# Binding an arginine-rich site on a flavin reductase-like protein

An arginine on a target loop offers a binder both a positive charge and a partner for hydrogen bonds. More arginines lie nearby, along with helical surfaces bearing threonine, isoleucine and tyrosine. The target is a flavin reductase-like domain-containing protein from Mycoplasmatota, and the design is a 72-residue minibinder.

Target sequence: MAKVVFIDMKESKDFQFTENLFKNLGQDYALLTAGVENDFNTMTVGWATFGVIWGKNVITCYVRPSRFTYEFMEKNDYFTLSFYDARFIAQLTYLGTHSGRNEDKVGKVGFKPLLCGESVTFEEAKVTFLCKKIYHQNLDEHQIAASIKERYYPRDDFHRFYIGEILKTFVNE

Starting binder: GEMTVNELLEEVLATAPDPREAQIRVVEILAEARQKGEKVDPEIVARARKAAEEGLDADDFDLYQDIIFHFL

The predicted pose of the binder on its target:
């Protein structure tokens, strides 16, 4: 079994996020990954927020309880959010339209898992944020604007959001 | 070779063997269109949405919704 060697990913203590975050999430997407090397899952996301709360740099991510990744988010204290060059859109689209419940979709697209602290990322990522969960809550269906609820929640299945403290940022050279 | 996004979506509507395959193809086509800033006819997007929604699976739901709603 070929292992992915952690040779091209370096921790960046002075990483500056200089790209357009809205483009990176809304057009190029990202992967939300939870679990450990031999027991992880990933899904493609276009929803995340970056911010500061409780004196911490944080990422908020959103997962429907019906998603396979939800099971991994619930049982693990850590997750990663990783970003990719636009040339990987086909792979991210595949990862966002296929479930890991019944196939090795990561292997199918040829992405190579890397250990990332207490979590997993991929060799193909240009940047990975390693996060520790510090809060979660289900979106309250009664607080969602009616047009958004009709559009995004016709079958209920309201997202649970997770706030994760960014512990480390890794960049691919 | 150089089919427009509208023509690609029309082809999916005409030829996809089932709603699940239609969903996957629509997501692929529109994700690339969004990256390139291409314009897409909202009427064709609405028709593609209807065809693809019959193939929706809980595990595939979010990416499809975001992409479709961007073009509507």
């Amino acid at each position: 079994m070929a292992k992915v060697v952690f040779i091209d990913m370096k921790e960046s203590k002075d990483f500056q996020f200089t790209e357009n975050l809205f483009k990176n999430l809304g057009q190029d997407y990202a992967l939300l990954t939870a679990g450990v090397e031999n027991d992880f899952n990933t899904m493609t996301v276009g929803w995340a927020t970056f911010g500061v709360i409780w004196g911490k740099n944080v990422i908020t991510c959103y997962v429907r309880p019906s998603r396979f990744t939800y099971e991994f988010m619930e049982k693990n204290d850590y997750f990663t959010l990783s970003f990719y060059d636009a040339r990987f859109i086909a792979q991210l689209t595949y990862l966002g339209t296929h479930s890991g419940r019944n196939e090795d979709k990561v292997g199918k697209v040829g992405f190579k898992p890397l250990l990332c602290g207490e979590s997993v990322t991929f060799e193909e990522a240009k940047v990975t944020f390693l996060c520790k969960k510090i809060y979660h809550q289900n979106l309250d269906e009664h607080q969602i604007a009616a047009s958004i609820k009709e559009r995004y929640y016709p079958r209920d299945d309201f997202h649970r959001f997770y706030i994760g403290e960014i512990l480390k940022t890794f960049v691919n050279e | 070779g150089e089919m427009t996004v509208n023509e690609l979506l029309e082809e999916v509507l005409a030829t996809a063997p089932d709603p699940r395959e239609a969903q996957i193809r629509v997501v692929e086509i529109l994700a690339e269109a969004r990256q390139k800033g291409e314009k897409v006819d909202p009427e064709i997007v609405a028709r593609a949405r209807k065809a693809a929604e019959e193939g929706l699976d809980a595990d595939d739901f979010d990416l499809y919704q975001d992409i479709i709603f961007h073009f509507l």

Every structure and outcome here is a computational prediction rather than a laboratory measurement. Each round modifies the current lead, the best design so far. Replaced residues always belong to the binder, and the partners they touch belong to the target.

## Helix 4 and the target's Arg64

Round 1 combines Val27Ile, Asp62Gln and Phe69Leu. Val27 rests on Thr93 and Thr97, and Phe69 on Arg151 and Tyr152. Asp62 forms salt bridges with Arg64 and Arg67 and hydrogen-bonds to His159. The result is predicted to be a poorer binder, so the start stays. Gln62 lies against Trp47 instead, Ile27 loses Thr93, and Leu69 keeps its neighbours. Lost charge pairing is a plausible cause, though it is not isolated.

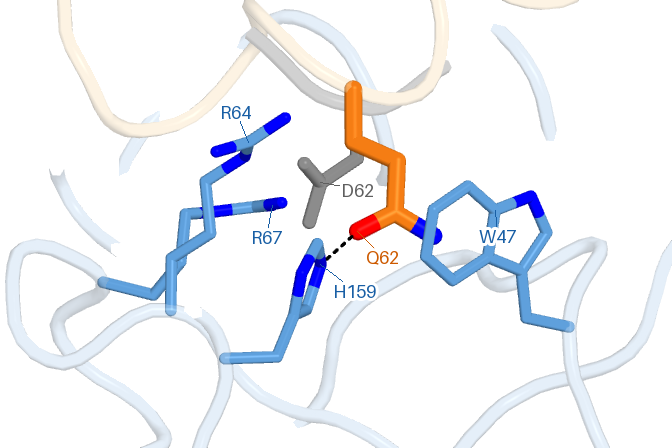
Asp62Gln with target Trp47, Arg64, Arg67 and His159; close-ups show the old side chain gray, the new one orange and target residues blue. Dashes in these pictures mark polar contacts in a single prediction; only those that persist from model to model count as bonds in the text.

Round 2 tries Phe61Tyr, on a ring lying against Arg64. The replacement produces a predicted gain in binding and is carried forward. Tyr61 keeps the packing and adds hydrogen bonds to Arg64 and Asp157, so its hydroxyl probably suits these charged surroundings.

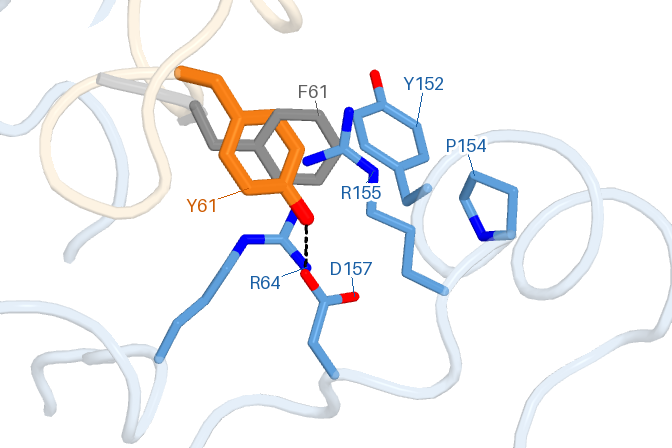
Phe61Tyr with target Arg64, Tyr152, Arg155 and Asp157.

Round 3 changes that tyrosine through Tyr61Lys, together with Gln35Tyr and Phe69Ile. Gln35 hydrogen-bonds to Asp28 and the Ala86 backbone, while Phe69 covers Arg151 and Tyr152. Computationally, this binder compares very unfavorably with the current lead and is dropped. It cannot be placed reliably, so contacts offer no explanation, although lysine near the target's Arg64 could be repelled.

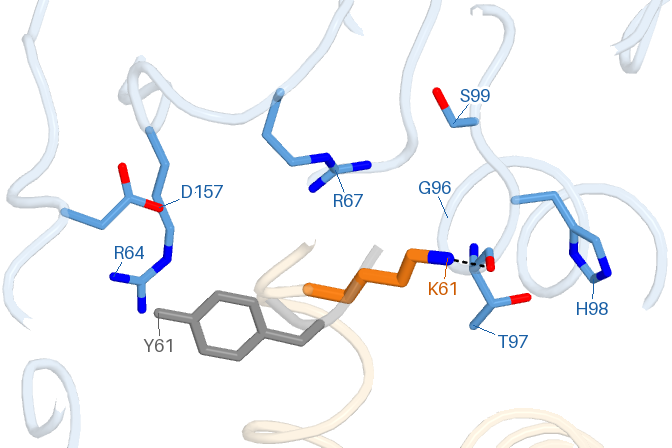
Tyr61Lys with target Arg64, Arg67 and Asp157.

## Helix 2 and the loop before helix 4

Round 4 brings Ala31Val, Ile44Val and Asp60Ser. Ala31 touches Ile89, Asp60 touches Thr97, and Ile44 in helix 3 has no lasting partner. The complex is predicted to form more readily, and this becomes the current lead. Val31 also reaches Tyr29, Ser60 stays on Thr97, and binder Arg34 gains hydrogen bonds to Tyr29 and the Gln27 backbone. Fuller hydrophobic packing may help, but credit cannot be divided.

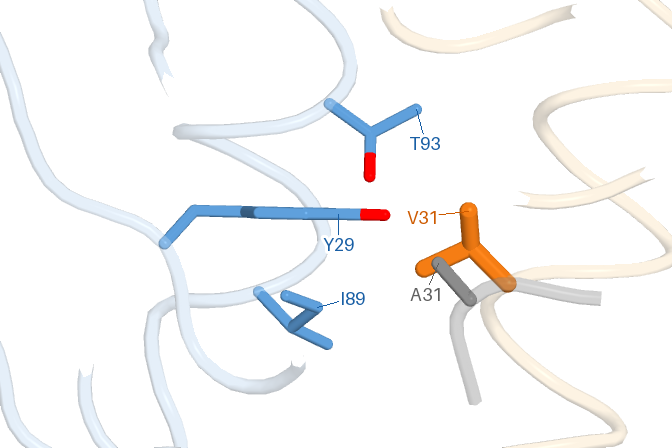
Ala31Val with target Tyr29, Ile89 and Thr93.

Round 5 makes Gln23Met, Ile24Val and Leu56Ala. Gln23 has no regular partner, Ile24 meets Thr97 and His98, and Leu56 leans on Arg155. The prediction is a better binder, and all three are kept. Met23 grazes Thr97, Val24 retains His98, and the Ala56 backbone hydrogen-bonds to Arg155. Binder Arg20 and Asp59 also gain hydrogen bonds, so the smaller side chains may let the surfaces settle together.

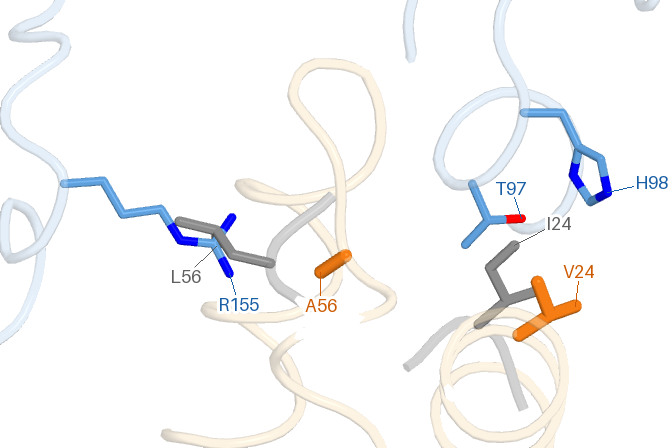
Ile24Val and Leu56Ala with target Thr97, His98 and Arg155.

Round 6 tests Glu28Arg, Gln35Trp and Ser60Tyr. Glu28 brushes Thr93, Gln35 engages Asp28 and Ile89, and Ser60 sits on Thr97. Together they produce a large loss in predicted binding and are discarded. Trp35 gives up its partners and only skims Ala86, while Tyr60 spreads onto His98 and Ser99. The lost hydrogen bond or the added bulk could be responsible.

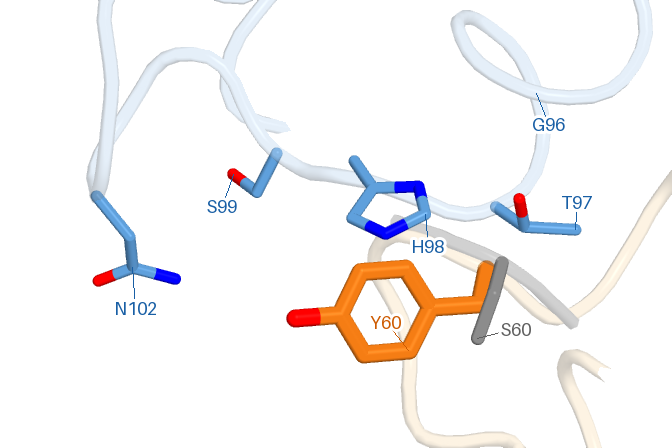
Ser60Tyr with target Thr97, His98 and Ser99.

Round 7 introduces Met23Glu, Ala58Leu and Ser60Ala. Ala58 touches Ser66, while Ser60 and, faintly, Met23 touch Thr97. Computed binding compares unfavorably, and the current lead stands. Leu58 reaches Arg155, but binder Ala56 loses its hydrogen bond there, and binder Arg34 loses those to Gln27 and Tyr29. Leucine may disturb how the loop sits.

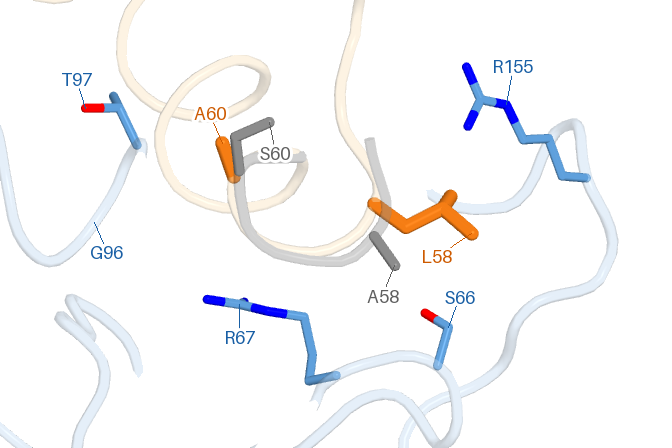
Ala58Leu and Ser60Ala with target Ser66, Thr97 and Arg155.

## The acids facing the target's Arg67

Round 8 examines Asp59Glu. Asp59 pairs with Arg67 and Arg101 and hydrogen-bonds to Ser99 and the Phe68 backbone. The modelled complex forms about as readily, and aspartate stays. Glu59 preserves the salt bridges but not the Ser99 hydrogen bond, suggesting that either length of acid can serve.

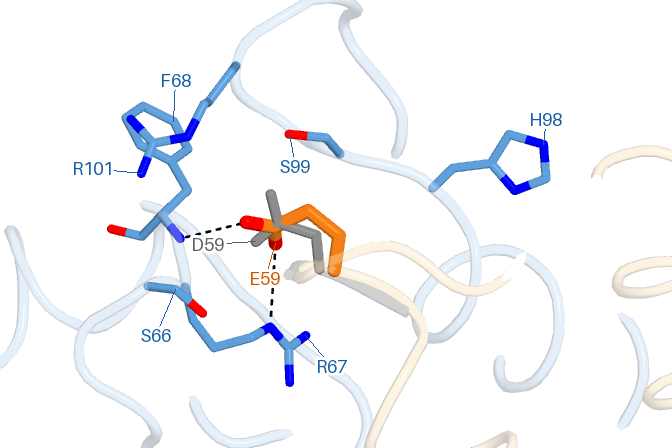
Asp59Glu with target Arg67, Phe68, Ser99 and Arg101.

Round 9 joins Glu28Val, Ala56Glu and Asp62Leu. Glu28 grazes Thr93, the Ala56 backbone bonds to Arg155, and Asp62 holds Arg64, Arg67 and His159. This is expected to be a far poorer binder and is set aside. Glu56 gains a salt bridge with Arg155, but Leu62 trades its polar partners for Trp47. As in round 1, removing the acid at 62 is a likely cost.

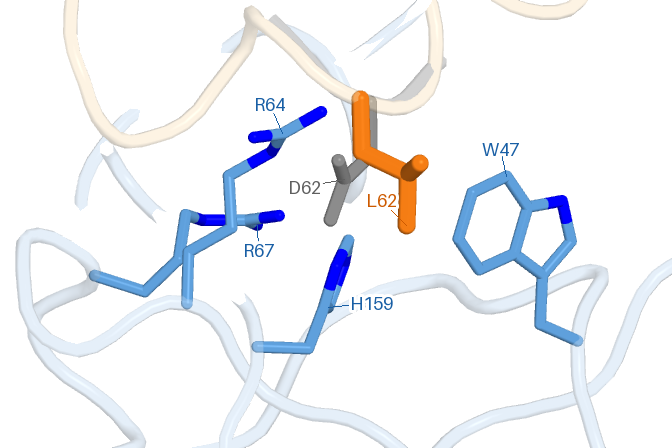
Asp62Leu with target Trp47, Arg64, Arg67 and His159.

## Along the target's Thr97 and Gln27

Round 10 makes Val27Asn alone, where valine rests on Thr97. It produces a large predicted loss in binding and is rejected. Asn27 still touches Thr97, so the contacts do not explain the drop. Presumably the amide sheds water without gaining a hydrogen bond in return.

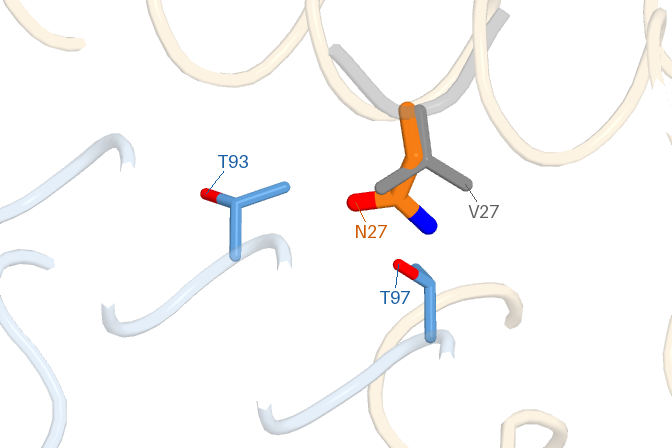
Val27Asn with target Thr93 and Thr97.

Round 11 combines Arg34Tyr, Glu53Asn and Tyr61Ile. Arg34 hydrogen-bonds to Gln27 and Tyr29, the Glu53 backbone bonds to Arg155, and Tyr61 now simply lies against Arg64 and Arg155. Computationally, the variant binds comparably and is not adopted. Tyr34 stays on Gln27, Asn53 keeps the backbone bond, and Ile61 still meets Arg64. This preserved packing may be enough.

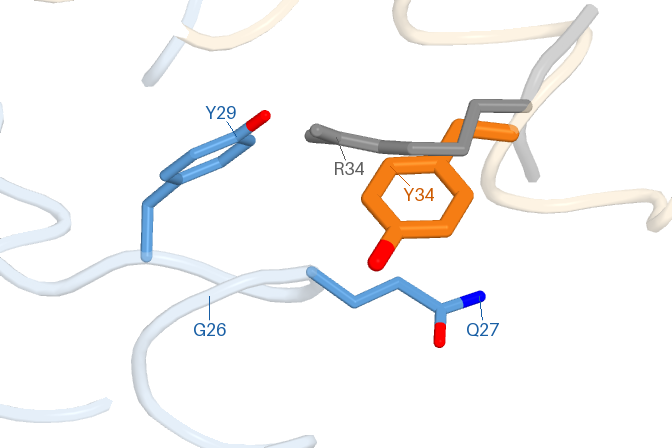
Arg34Tyr with target Gly26, Gln27 and Tyr29.

Round 12 tries Val24Ile, Ala56Pro and Ser60Pro, at positions touching His98, Arg155 and Thr97 respectively. The complex is predicted to form less readily, so none is kept. Pro56 leaves Arg155, and the Pro60 backbone bonds to Arg67 in place of binder Asp59, which now approaches the target's like-charged Asp157. Rigid prolines probably reshape the loop.

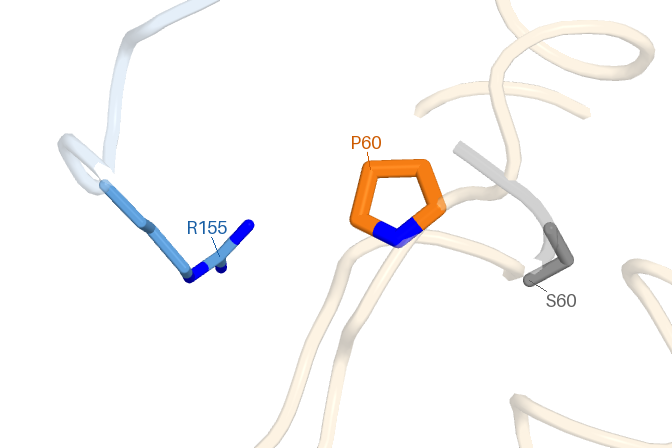
Ser60Pro with target Arg155, the old binder overlaid on the new pose.

Round 13 applies Met23Thr, Asp59Glu and Ser60Gly. Met23 and Ser60 border Thr97, and Asp59 bridges Arg67 and Arg101. Predicted binding is on par with the current lead, which remains. Thr23 loses contact, Glu59 keeps the Arg67 bridge without Arg101, and Gly60 brushes Gly96 and Thr97. The side chains at 23 and 60 seem to contribute little directly.

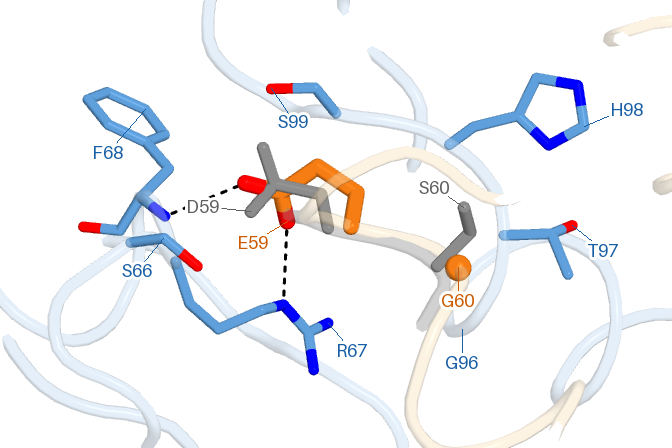
Asp59Glu and Ser60Gly with target Arg67, Thr97, His98 and Ser99.

## Helix 4 between the target's Tyr152 and Tyr29

Round 14 makes Tyr61Asp, Gln65Gly and Phe69Asp. Tyr61 lies on Arg64 and Arg155, and Phe69 on Arg151 and Tyr152. Gln65 hydrogen-bonds to Arg64 and the backbones of Arg151 and Tyr152. The set produces a steep loss in computed binding and is dropped. Asp61 pairs with Arg155 and Asp69 with Arg151, while Gly65 loses contact. New salt bridges apparently cannot repay the lost aromatic packing, and glycine may loosen the helix.

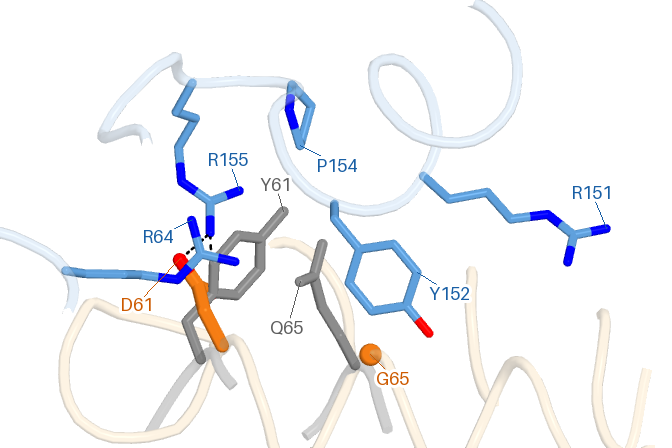
Tyr61Asp and Gln65Gly with target Arg64, Arg151, Tyr152 and Arg155.

Round 15 changes only that hydrogen-bonding glutamine, with Gln65Ala. Computationally, it binds comparably, and the current lead is unchanged. Ala65 retains only the packing on Tyr152. The glutamine's hydrogen bonds thus look dispensable, and their loss alone is unlikely to explain round 14.

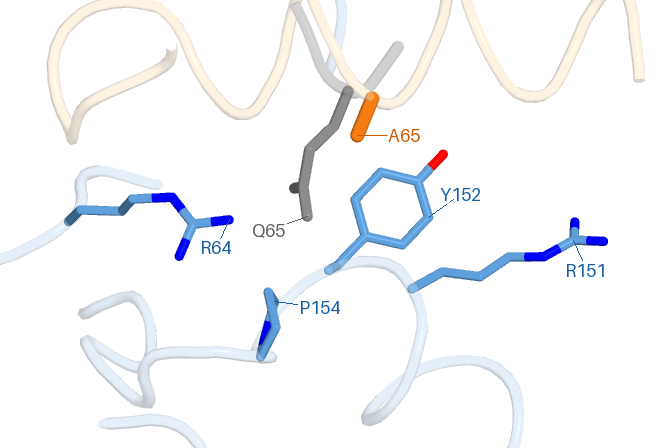
Gln65Ala with target Arg64, Arg151 and Tyr152.

Round 16 brings Glu28Asn, Ser60Ile and Leu63Arg. Glu28 skims Thr93, Ser60 meets Thr97, and Leu63 nestles among Tyr29, Thr93 and Gly96. The modelled complex forms far less readily, and the variant is discarded. Arg63 reaches Thr44, Val45 and Thr97 but finds no acid, while binder Asp59 loses Arg101 and Phe68. An unpaired charge at 63 or bulk at 60 may be the cause.

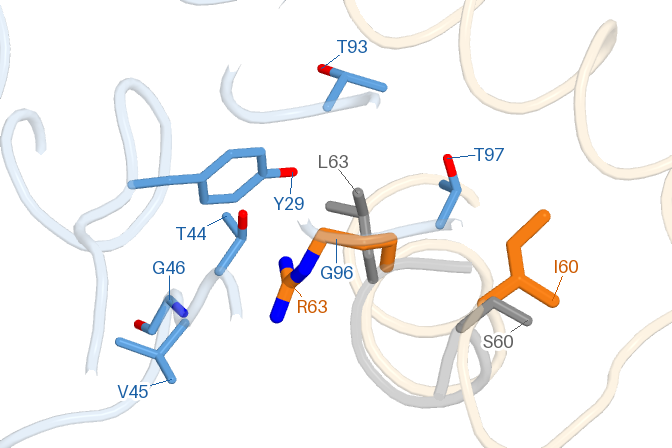
Leu63Arg and Ser60Ile with target Tyr29, Thr44, Val45, Gly96 and Thr97.

Round 17 tests Met23Leu and Ser60Asp beside Thr97, plus Phe69Arg where the ring covers Arg151 and Tyr152. The prediction is a far poorer binder, and it is not kept. Arg69 sits near Arg151 and Asp60 near Asp157, suggesting repulsion in both places. Asp60 also bonds to Ser66 and Arg67, while binder Asp59 loses much of its network.

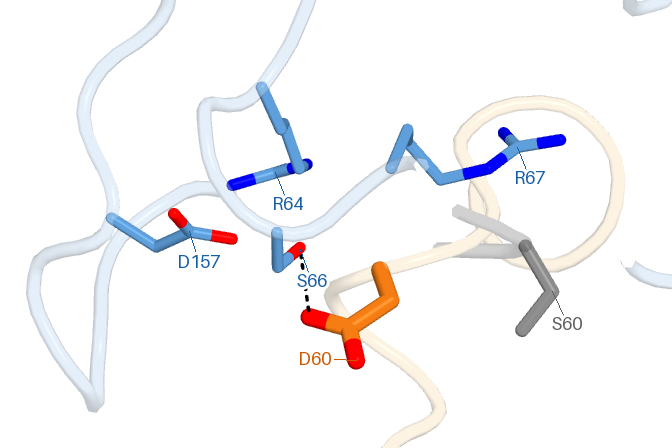
Ser60Asp with target Ser66, Arg67 and Asp157, the old binder overlaid on the new pose.

## The whole interface

The best design comes from round 5 and is predicted to bind far better than the start, with a confidently modelled interface. It carries Gln23Met, Ile24Val, Ala31Val, Ile44Val, Leu56Ala, Asp60Ser and Phe61Tyr.

Final binder: GEMTVNELLEEVLATAPDPREAMVRVVEILVEARQKGEKVDPEVVARARKAAEEGADADSYDLYQDIIFHFL

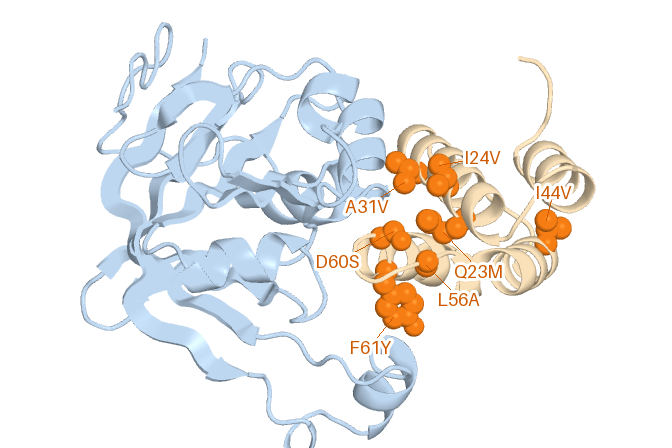
The final complex, with the target pale blue, the binder pale orange and side chains that differ from the start as orange spheres.

The predictions favor acids facing the target's Arg64, Arg67 and Arg101: aspartate at binder position 62, and aspartate or glutamate at 59. Around them, they favor nonpolar packing from binder Val27, Val31, Leu63 and Phe69, a hydrogen-bonding Gln35, and tyrosine over phenylalanine at 61. Small residues suit loop positions 56, 58 and 60, while 34, 53 and 65 tolerate some change.

They disfavor asparagine at 27, a neutral residue at 62, charge at 63 or 69, aromatics at 35, and bulk or proline in the loop. Only the lessons at 27, 59, 61 and 65 rest on single replacements; the others are inferred from combined changes.